Side-chain recognition at an arginine-rich strand of a phospholipase domain-containing protein

An exposed beta strand offers backbone hydrogen bonds to any partner that can align with it, but the partner must also accommodate its side chains. In this phospholipase domain-containing protein from Gammaproteobacteria, those mixed charged arginines with aromatic and aliphatic groups.

Target sequence: PEVRLRPTGRSLQLQLNNPGTEAIAVTLERCPYTQQGPWPITLPAGGTHHQTFDARTSGGWYDLTLRGPGWLRRLAGRL

Starting minibinder: GSSAFEKALSEFLKNWRERDPKKVVDLASDLEEKFLESLPFSEKERKRIRKAFSRFRRDLPKANHFAIEYSEDKGLKLEADESQ

Predicted complex (target, then binder):
């Protein structure tokens, strides 16, 4: 899947796009800076998922893990 | 749940946030070795991975964003930069 992070002040917008022809399953794993998650996400063919994370309580830090079959993507930083 | 590579990655990120440049370089090298141990890479693949980690270590001192992507069919992508 295609993954985009878009910072907006102290928030992050995560966008997942499935440009393929089959549904895919993605897990957004528990974030170290929140008590929320994991989120199981099913993206239909051509589907999009949007999710916003608040980084104000972490001083602007983020650390996201996305996992699917046979792949992993870890995105971390500070706004 | 986590593999040895994923545990090393979490430790790297903790020390990167603490801004200890000597520890970060050492942990990036440990991360490289844990990744190379995770699958039976060919010698050609191992050379590409070592080159990617060499660039990664060069870019780390100025980075405020870090991304690792791994898949069996597309290999390894490493980024450390100032852009978001």
């Amino acid at each position: 899947p295609e993954v985009r992070l878009r910072p907006t002040g102290r928030s992050l917008q995560l966008q997942l796009n499935n440009p393929g022809t089959e549904a895919i399953a993605v897990t957004l794993e528990r974030c170290p800076y929140t008590q929320q998650g994991p989120w199981p996400i099913t993206l239909p063919a051509g589907g999009t998922h949007h999710q916003t994370f608040d980084a104000r309580t972490s001083g602007g830090w983020y650390d996201l893990t996305l996992r699917g079959p046979g792949w992993l993507r870890r995105l971390a930083g500070r706004l | 749940g986590s593999s040895a590579f994923e545990k090393a990655l979490s430790e790297f990120l903790k020390n990167w946030r603490e801004r200890d440049p000597k520890k970060v370089v050492d942990l990036a090298s440990d991360l490289e070795e844990k990744f190379l141990e995770s699958l039976p890479f060919s010698e050609k693949e191992r050379k590409r991975i070592r080159k990617a980690f060499s660039r990664f270590r060069r870019d780390l001192p100025k980075a405020n964003h870090f991304a690792i992507e791994y898949s069996e069919d597309k290999g390894l992508k490493l980024e450390a930069d100032e852009s978001q």

The binder's first strand paired with target residues 70 to 78, while its first helix lay across the target's sheet. Each candidate carried one replacement in the incumbent, the best binder so far. All structures and outcomes were computed, and none was measured in a laboratory.

1. Relative to the incumbent, Leu13 to Gln was predicted to disfavor complex formation. This helix leucine had packed against target Arg74 and Ala76; glutamine lay against Asp63 and Arg74. Binder Arg19 gained contact with target Trp61, but Trp16 left target Ala76 and Arg17 left Trp61. A side chain both sizeable and polar may have fitted poorly here.

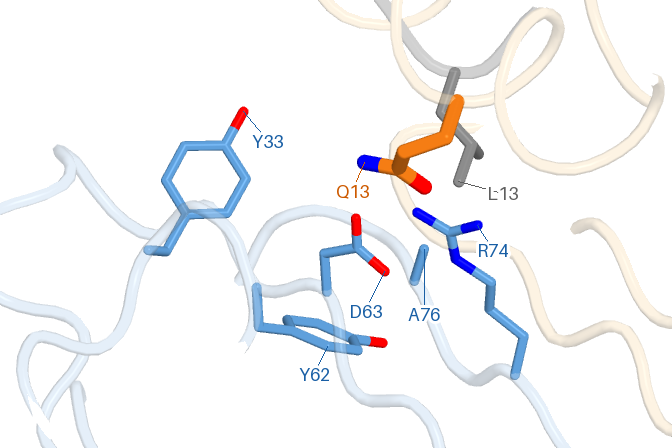
Leu13 to Gln near target Asp63, Arg74 and Ala76, with the old side chain gray, the new one orange and target residues blue. Only one of the repeated predictions is pictured each time, with dashes for its possible hydrogen bonds; a bond that most other predictions lack is treated as absent in the text.

2. The Glu6 to Lys variant was expected to lose affinity. The helix glutamate had formed a salt bridge with target Arg67, and lysine yielded no reliable placement. The reversal presumably exchanged attraction for repulsion.

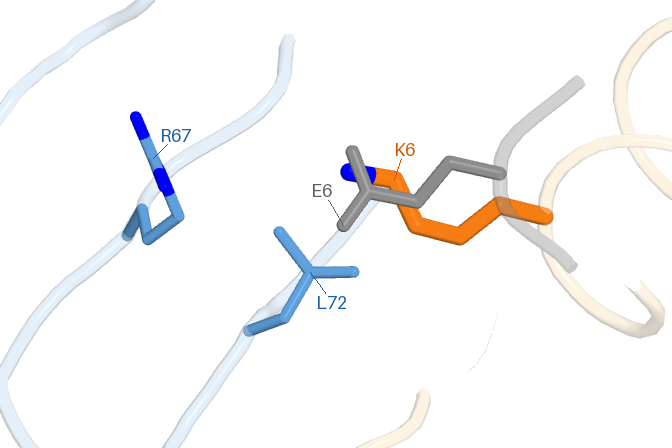
Glu6 to Lys near target Arg67 and Leu72.

3. Introducing Phe12 to Leu brought no real shift in modelled binding. Neither residue touched the target consistently from this helix position. Binder Ile68 gained packing on target Arg74 while His65 lost it on target Tyr62, and the incumbent stayed.

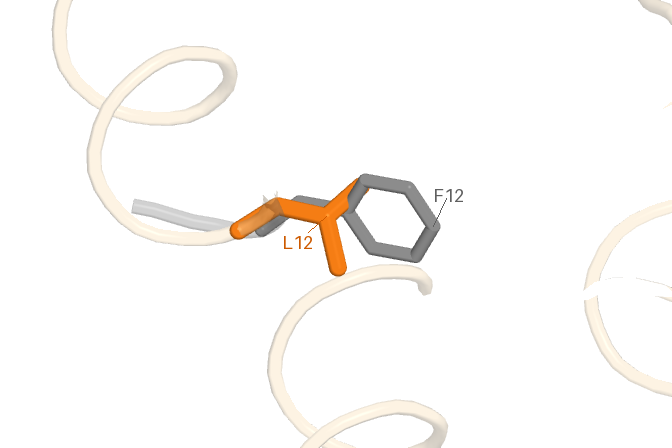
Phe12 to Leu, with no target residue close enough to draw.

4. Glu6 to Val appeared in the predictions to disfavor the complex strongly. Valine could not form the salt bridge to target Arg67, and its placement was uncertain. Its beta branching, generally unfavorable in helices, may have added to the cost.

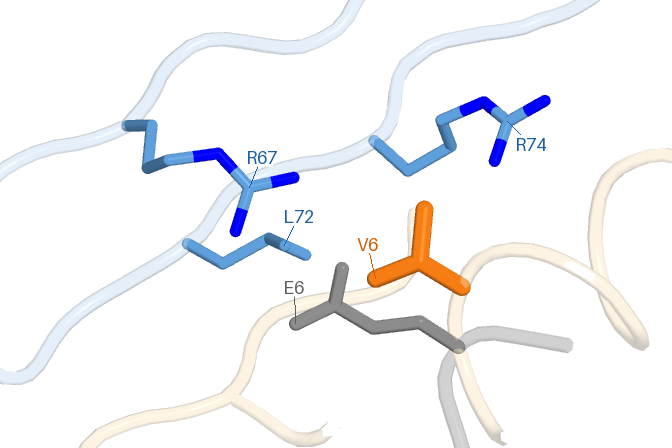
Glu6 to Val near target Arg67, Leu72 and Arg74.

5. The Glu6 to Tyr variant lost predicted affinity. Tyrosine hydrogen-bonded to target Thr65 and Arg74 and packed on Leu72 and Arg74, but the bridge to Arg67 disappeared. Binder Leu13 also lost its packing on target Arg74, and Trp16 on Ala76. The new contacts apparently did not repay these losses.

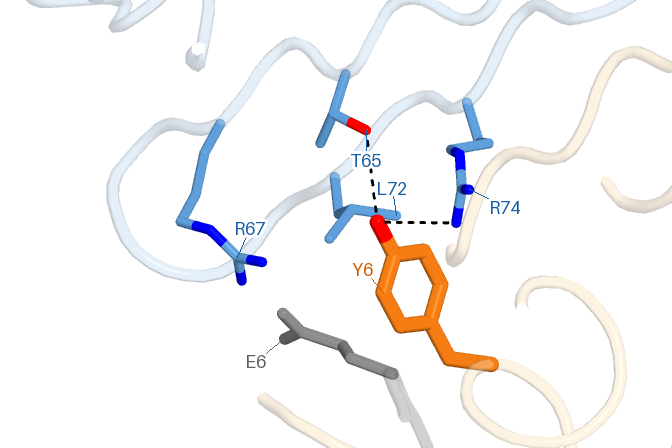
Glu6 to Tyr among target Thr65, Arg67, Leu72 and Arg74.

6. With Glu6 to Asp came a decline in computed binding. The negative charge remained, yet no dependable arrangement emerged. Aspartate is a methylene shorter, which suggested that pairing with target Arg67 required reach as well as charge.

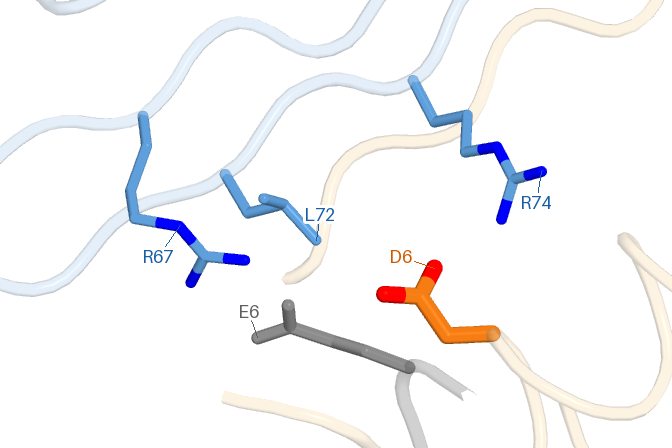
Glu6 to Asp near target Arg67, Leu72 and Arg74.

7. Against the incumbent, Ser71 to Leu was predicted to disfavor association greatly. Serine, at the end of the binder's strand, had rested against target Trp71. Leucine may have been too bulky there, although the variant's geometry was too uncertain to confirm this.

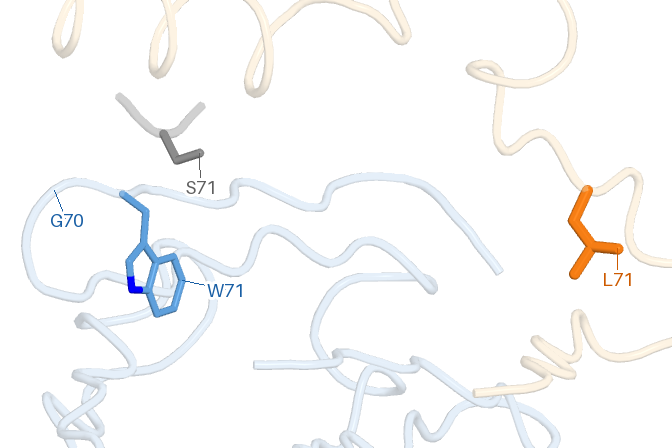
Ser71 to Leu, laid onto the earlier design's pose, beside target Gly70 and Trp71.

8. The Glu72 to Leu variant was expected to lose affinity. This loop position kept its backbone hydrogen bond with target Gly70, and leucine added packing there. The contacts did not explain the loss, though removing an acid near a basic surface could have contributed.

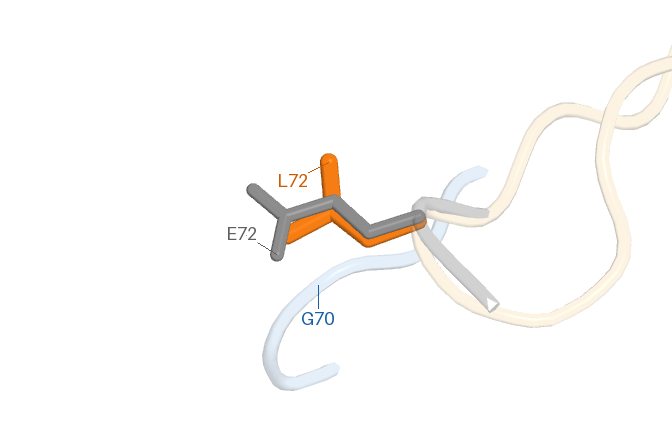
Glu72 to Leu beside target Gly70.

9. Introducing Glu82 to Arg left modelled binding about the same. Neither side chain made lasting contact with the target from this loop, which probably explained why a charge reversal was tolerated.

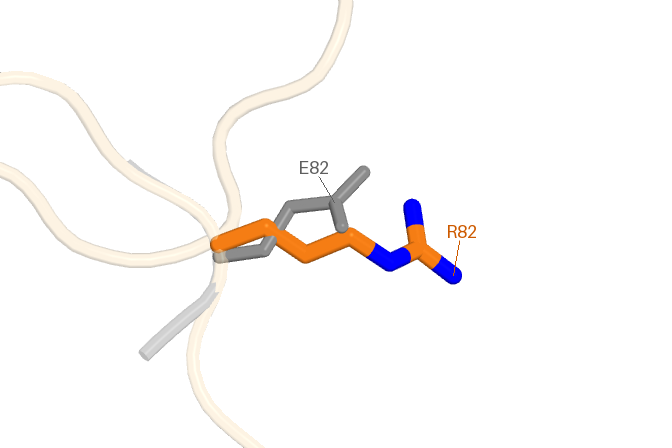
Glu82 to Arg, with no target residue within drawing range.

10. Arg17 to Leu was computed to disfavor complex formation. From the helix, arginine had hydrogen-bonded to target Tyr33, packed on Tyr33 and Trp61, and formed a salt bridge with Asp63. Leucine retained only the Trp61 contact, perhaps being too short and branched to span this patch.

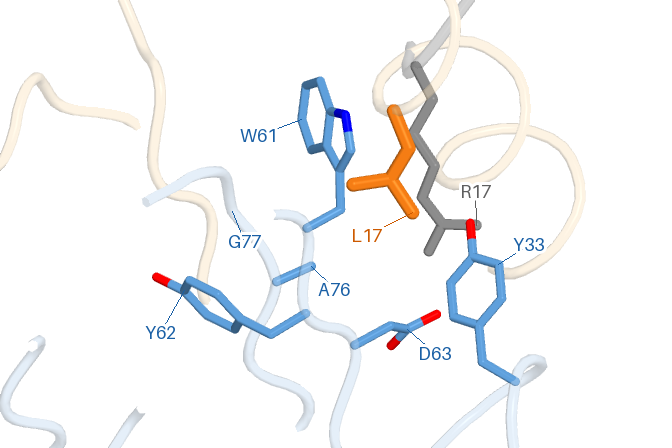
Arg17 to Leu near target Tyr33, Trp61 and Asp63.

11. The Arg17 to Met variant roughly kept the incumbent's predicted affinity, without displacing it. Methionine packed on target Trp61 and Asp63, while binder Arg19 came near the like-charged target Arg78. With the hydrogen bond and salt bridge gone at little cost, a long, flexible chain seemed more important than charge.

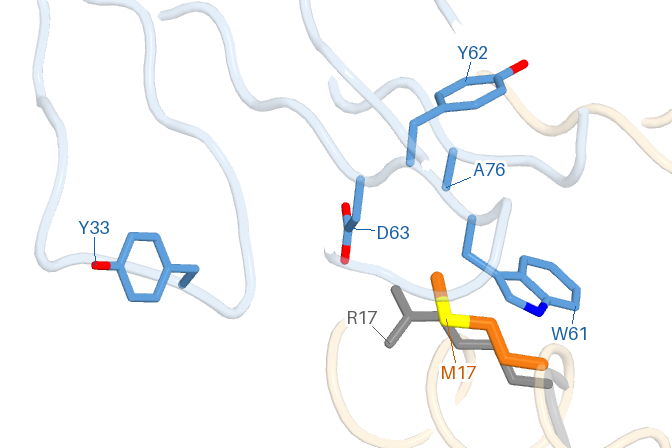
Arg17 to Met near target Tyr33, Trp61 and Asp63.

12. Introducing Leu13 to Ala improved modelled binding. Where leucine had packed on target Arg74 and Ala76, alanine merely grazed Asp63 and Arg74, and binder Trp16 lost its contact with Ala76. Lost packing could not explain a gain, but a smaller residue may have let the helix settle more comfortably against the sheet. This candidate became the incumbent.

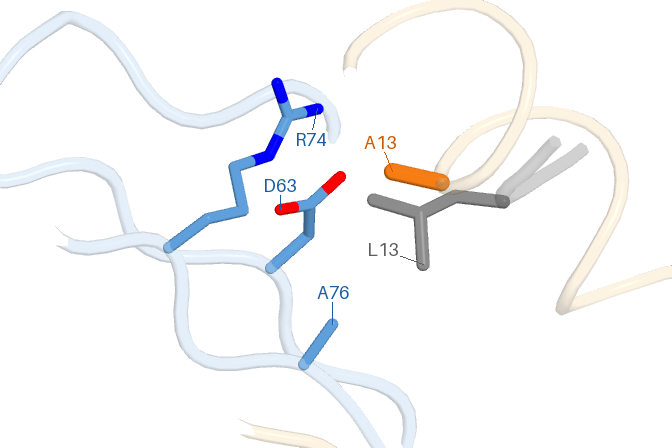
Leu13 to Ala near target Asp63, Arg74 and Ala76.

13. Relative to the new incumbent, Asn64 to Asp left predicted complex formation essentially unaffected and was not retained. Both strand residues hydrogen-bonded to target Arg78 backbone to backbone, and the added charge found no salt bridge.

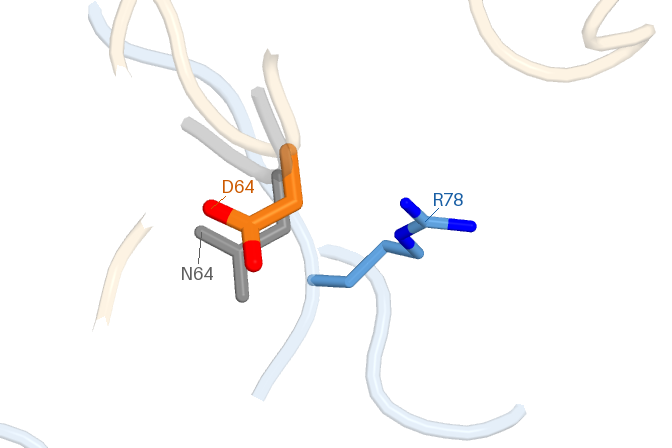
Asn64 to Asp beside target Arg78.

14. The Tyr70 to Ile variant was expected to keep about the same affinity, so tyrosine stayed. The main-chain hydrogen bond with target Leu72 persisted, suggesting that this strand position did not need an aromatic ring.

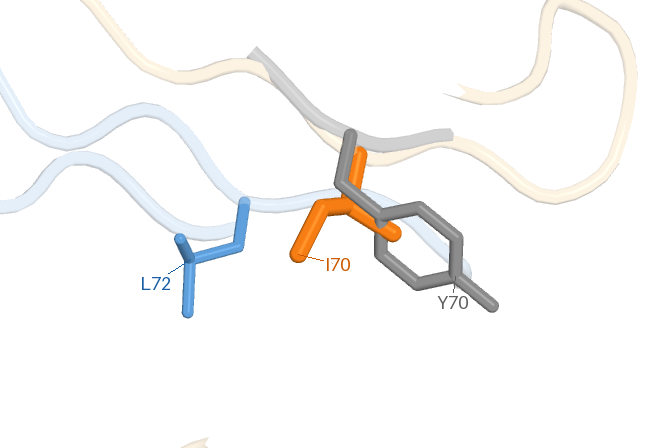
Tyr70 to Ile beside target Leu72.

15. With His65 to Trp came an improvement in computed binding. This strand histidine had hydrogen-bonded to target Tyr62 and the Ala76 backbone, whereas tryptophan only brushed Tyr62, Ala76 and Gly77. However, binder Ala67 now packed on target Leu75, and binder Gln84 hydrogen-bonded to target Tyr62 and the Arg78 backbone. The benefit may therefore have been indirect. The replacement was carried forward.

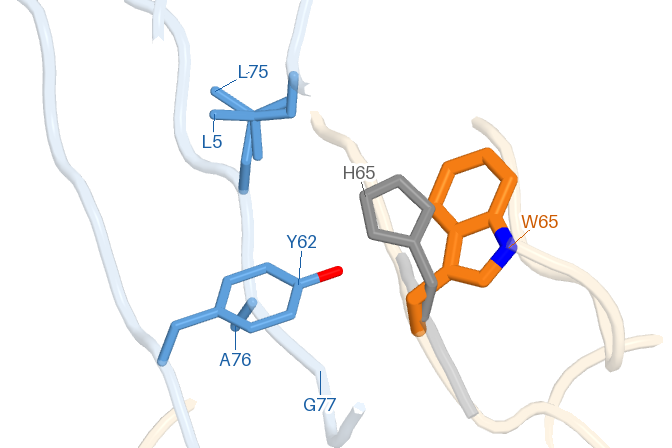
His65 to Trp near target Tyr62, Leu75, Ala76 and Gly77.

16. Lys62 to Gly appeared neutral for modelled complex formation. Neither residue engaged the target steadily from the binder's third helix. Although binder Phe66 gained packing on target Arg74, the incumbent stood.

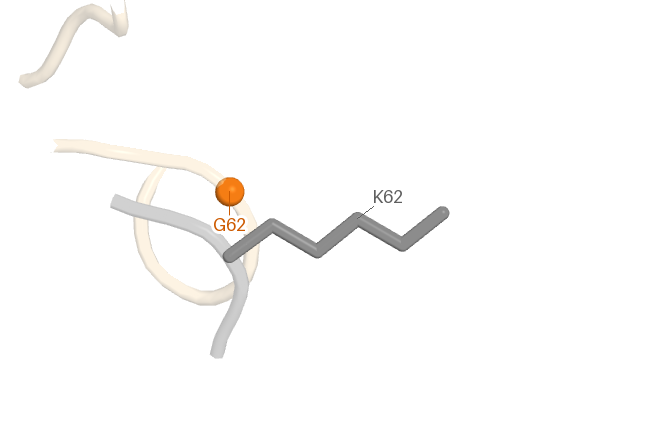
Lys62 to Gly, with no target residue near enough to show.

17. The Ala67 to Asp variant gained predicted affinity. Aspartate preserved this strand position's packing on target Leu75 and added a salt bridge with Arg73, the likeliest source of the gain. Binder Phe66 also packed on target Arg74, while Arg19 left target Trp61 and Gln84 lost its bond to the Arg78 backbone. This candidate became the incumbent.

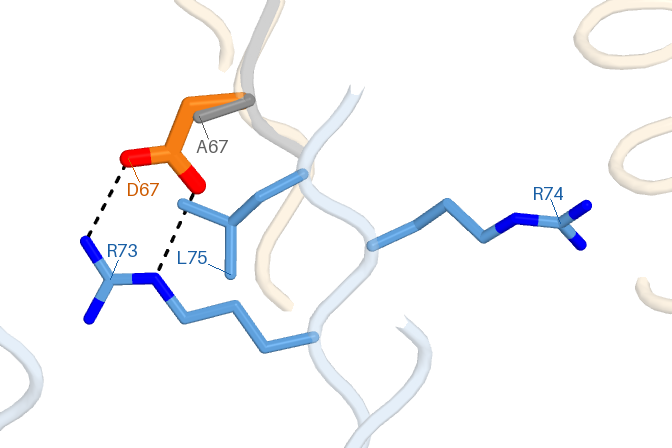
Ala67 to Asp beside target Arg73, Arg74 and Leu75.

18. Introducing Ala13 to Leu, a return to the original residue, caused a large decline in computed binding. Leucine packed on target Asp63 and Ala76, in place of alanine's light touch on Asp63 and Arg74, but binder Phe66 lost contact with target Arg74. Bulk here plausibly kept neighboring groups from seating well.

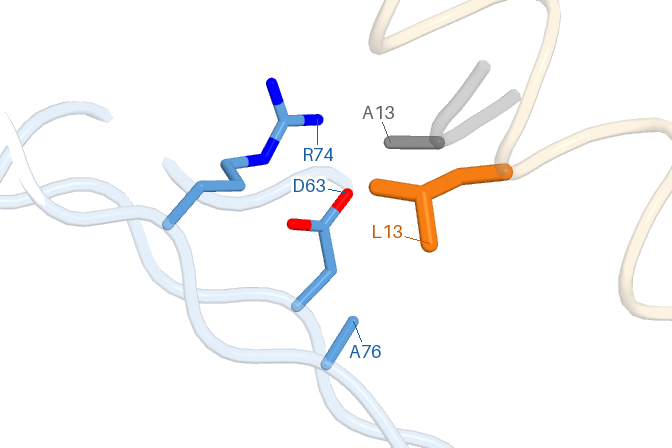
Ala13 to Leu near target Asp63, Arg74 and Ala76.

19. Compared with the incumbent, Phe66 to Val was predicted to disfavor the complex. Valine kept the strand's backbone hydrogen bond and packing with target Ala76 but did not reach Arg74. An aromatic ring can lie along an arginine side chain, and that contact was probably missed.

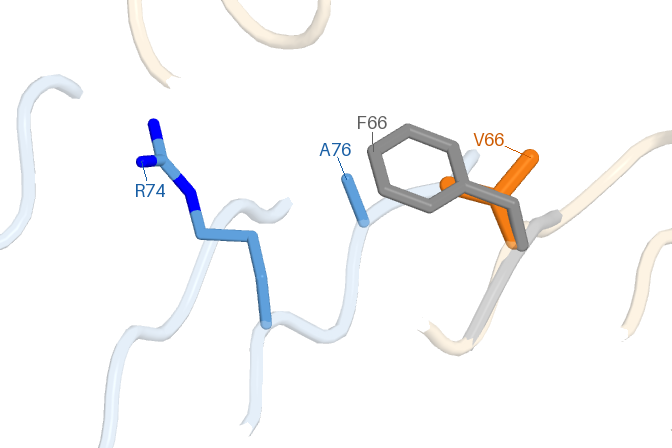
Phe66 to Val near target Arg74 and Ala76.

The best design combined Leu13 to Ala, His65 to Trp and Ala67 to Asp. It was predicted to bind far better than the starting design, with a confidently modelled interface.

Final sequence: GSSAFEKALSEFAKNWRERDPKKVVDLASDLEEKFLESLPFSEKERKRIRKAFSRFRRDLPKANWFDIEYSEDKGLKLEADESQ

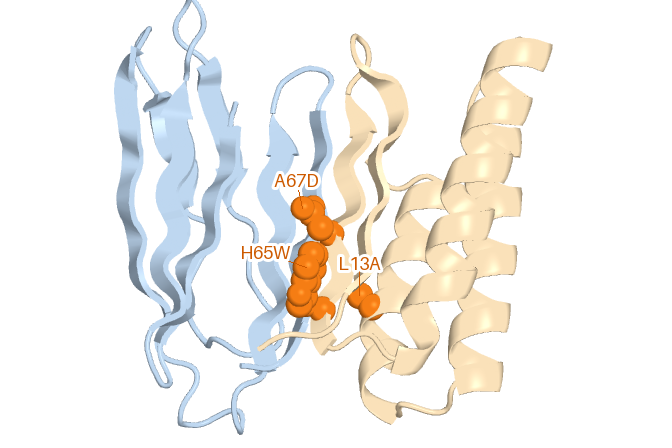
The final complex, with the target pale blue, the binder pale orange and side chains that differ from the start as orange spheres.

The predictions favored a binder strand paired through the backbone at positions 64, 66, 68, 70 and 72 with target Arg78, Ala76, Arg74, Leu72 and Gly70. Acids met the target's arginines: binder Glu6 paired with Arg67, and Asp67 and Glu69 with Arg73. Binder Phe66 and Leu9 packed on target Arg74, while Trp16 and Arg17 covered target Trp61. Binder position 13 did best when small, 17 when long and flexible, and 65 as tryptophan. Positions 12, 62, 64, 70 and 82 tolerated the replacements tried.

The predictions argued against shortening, neutralizing or reversing the acid at binder position 6, against bulk at 13, against leucine at 17, 71 or 72, and against exchanging the ring at 66 for valine. On this surface, added contacts alone did not assure better predicted binding.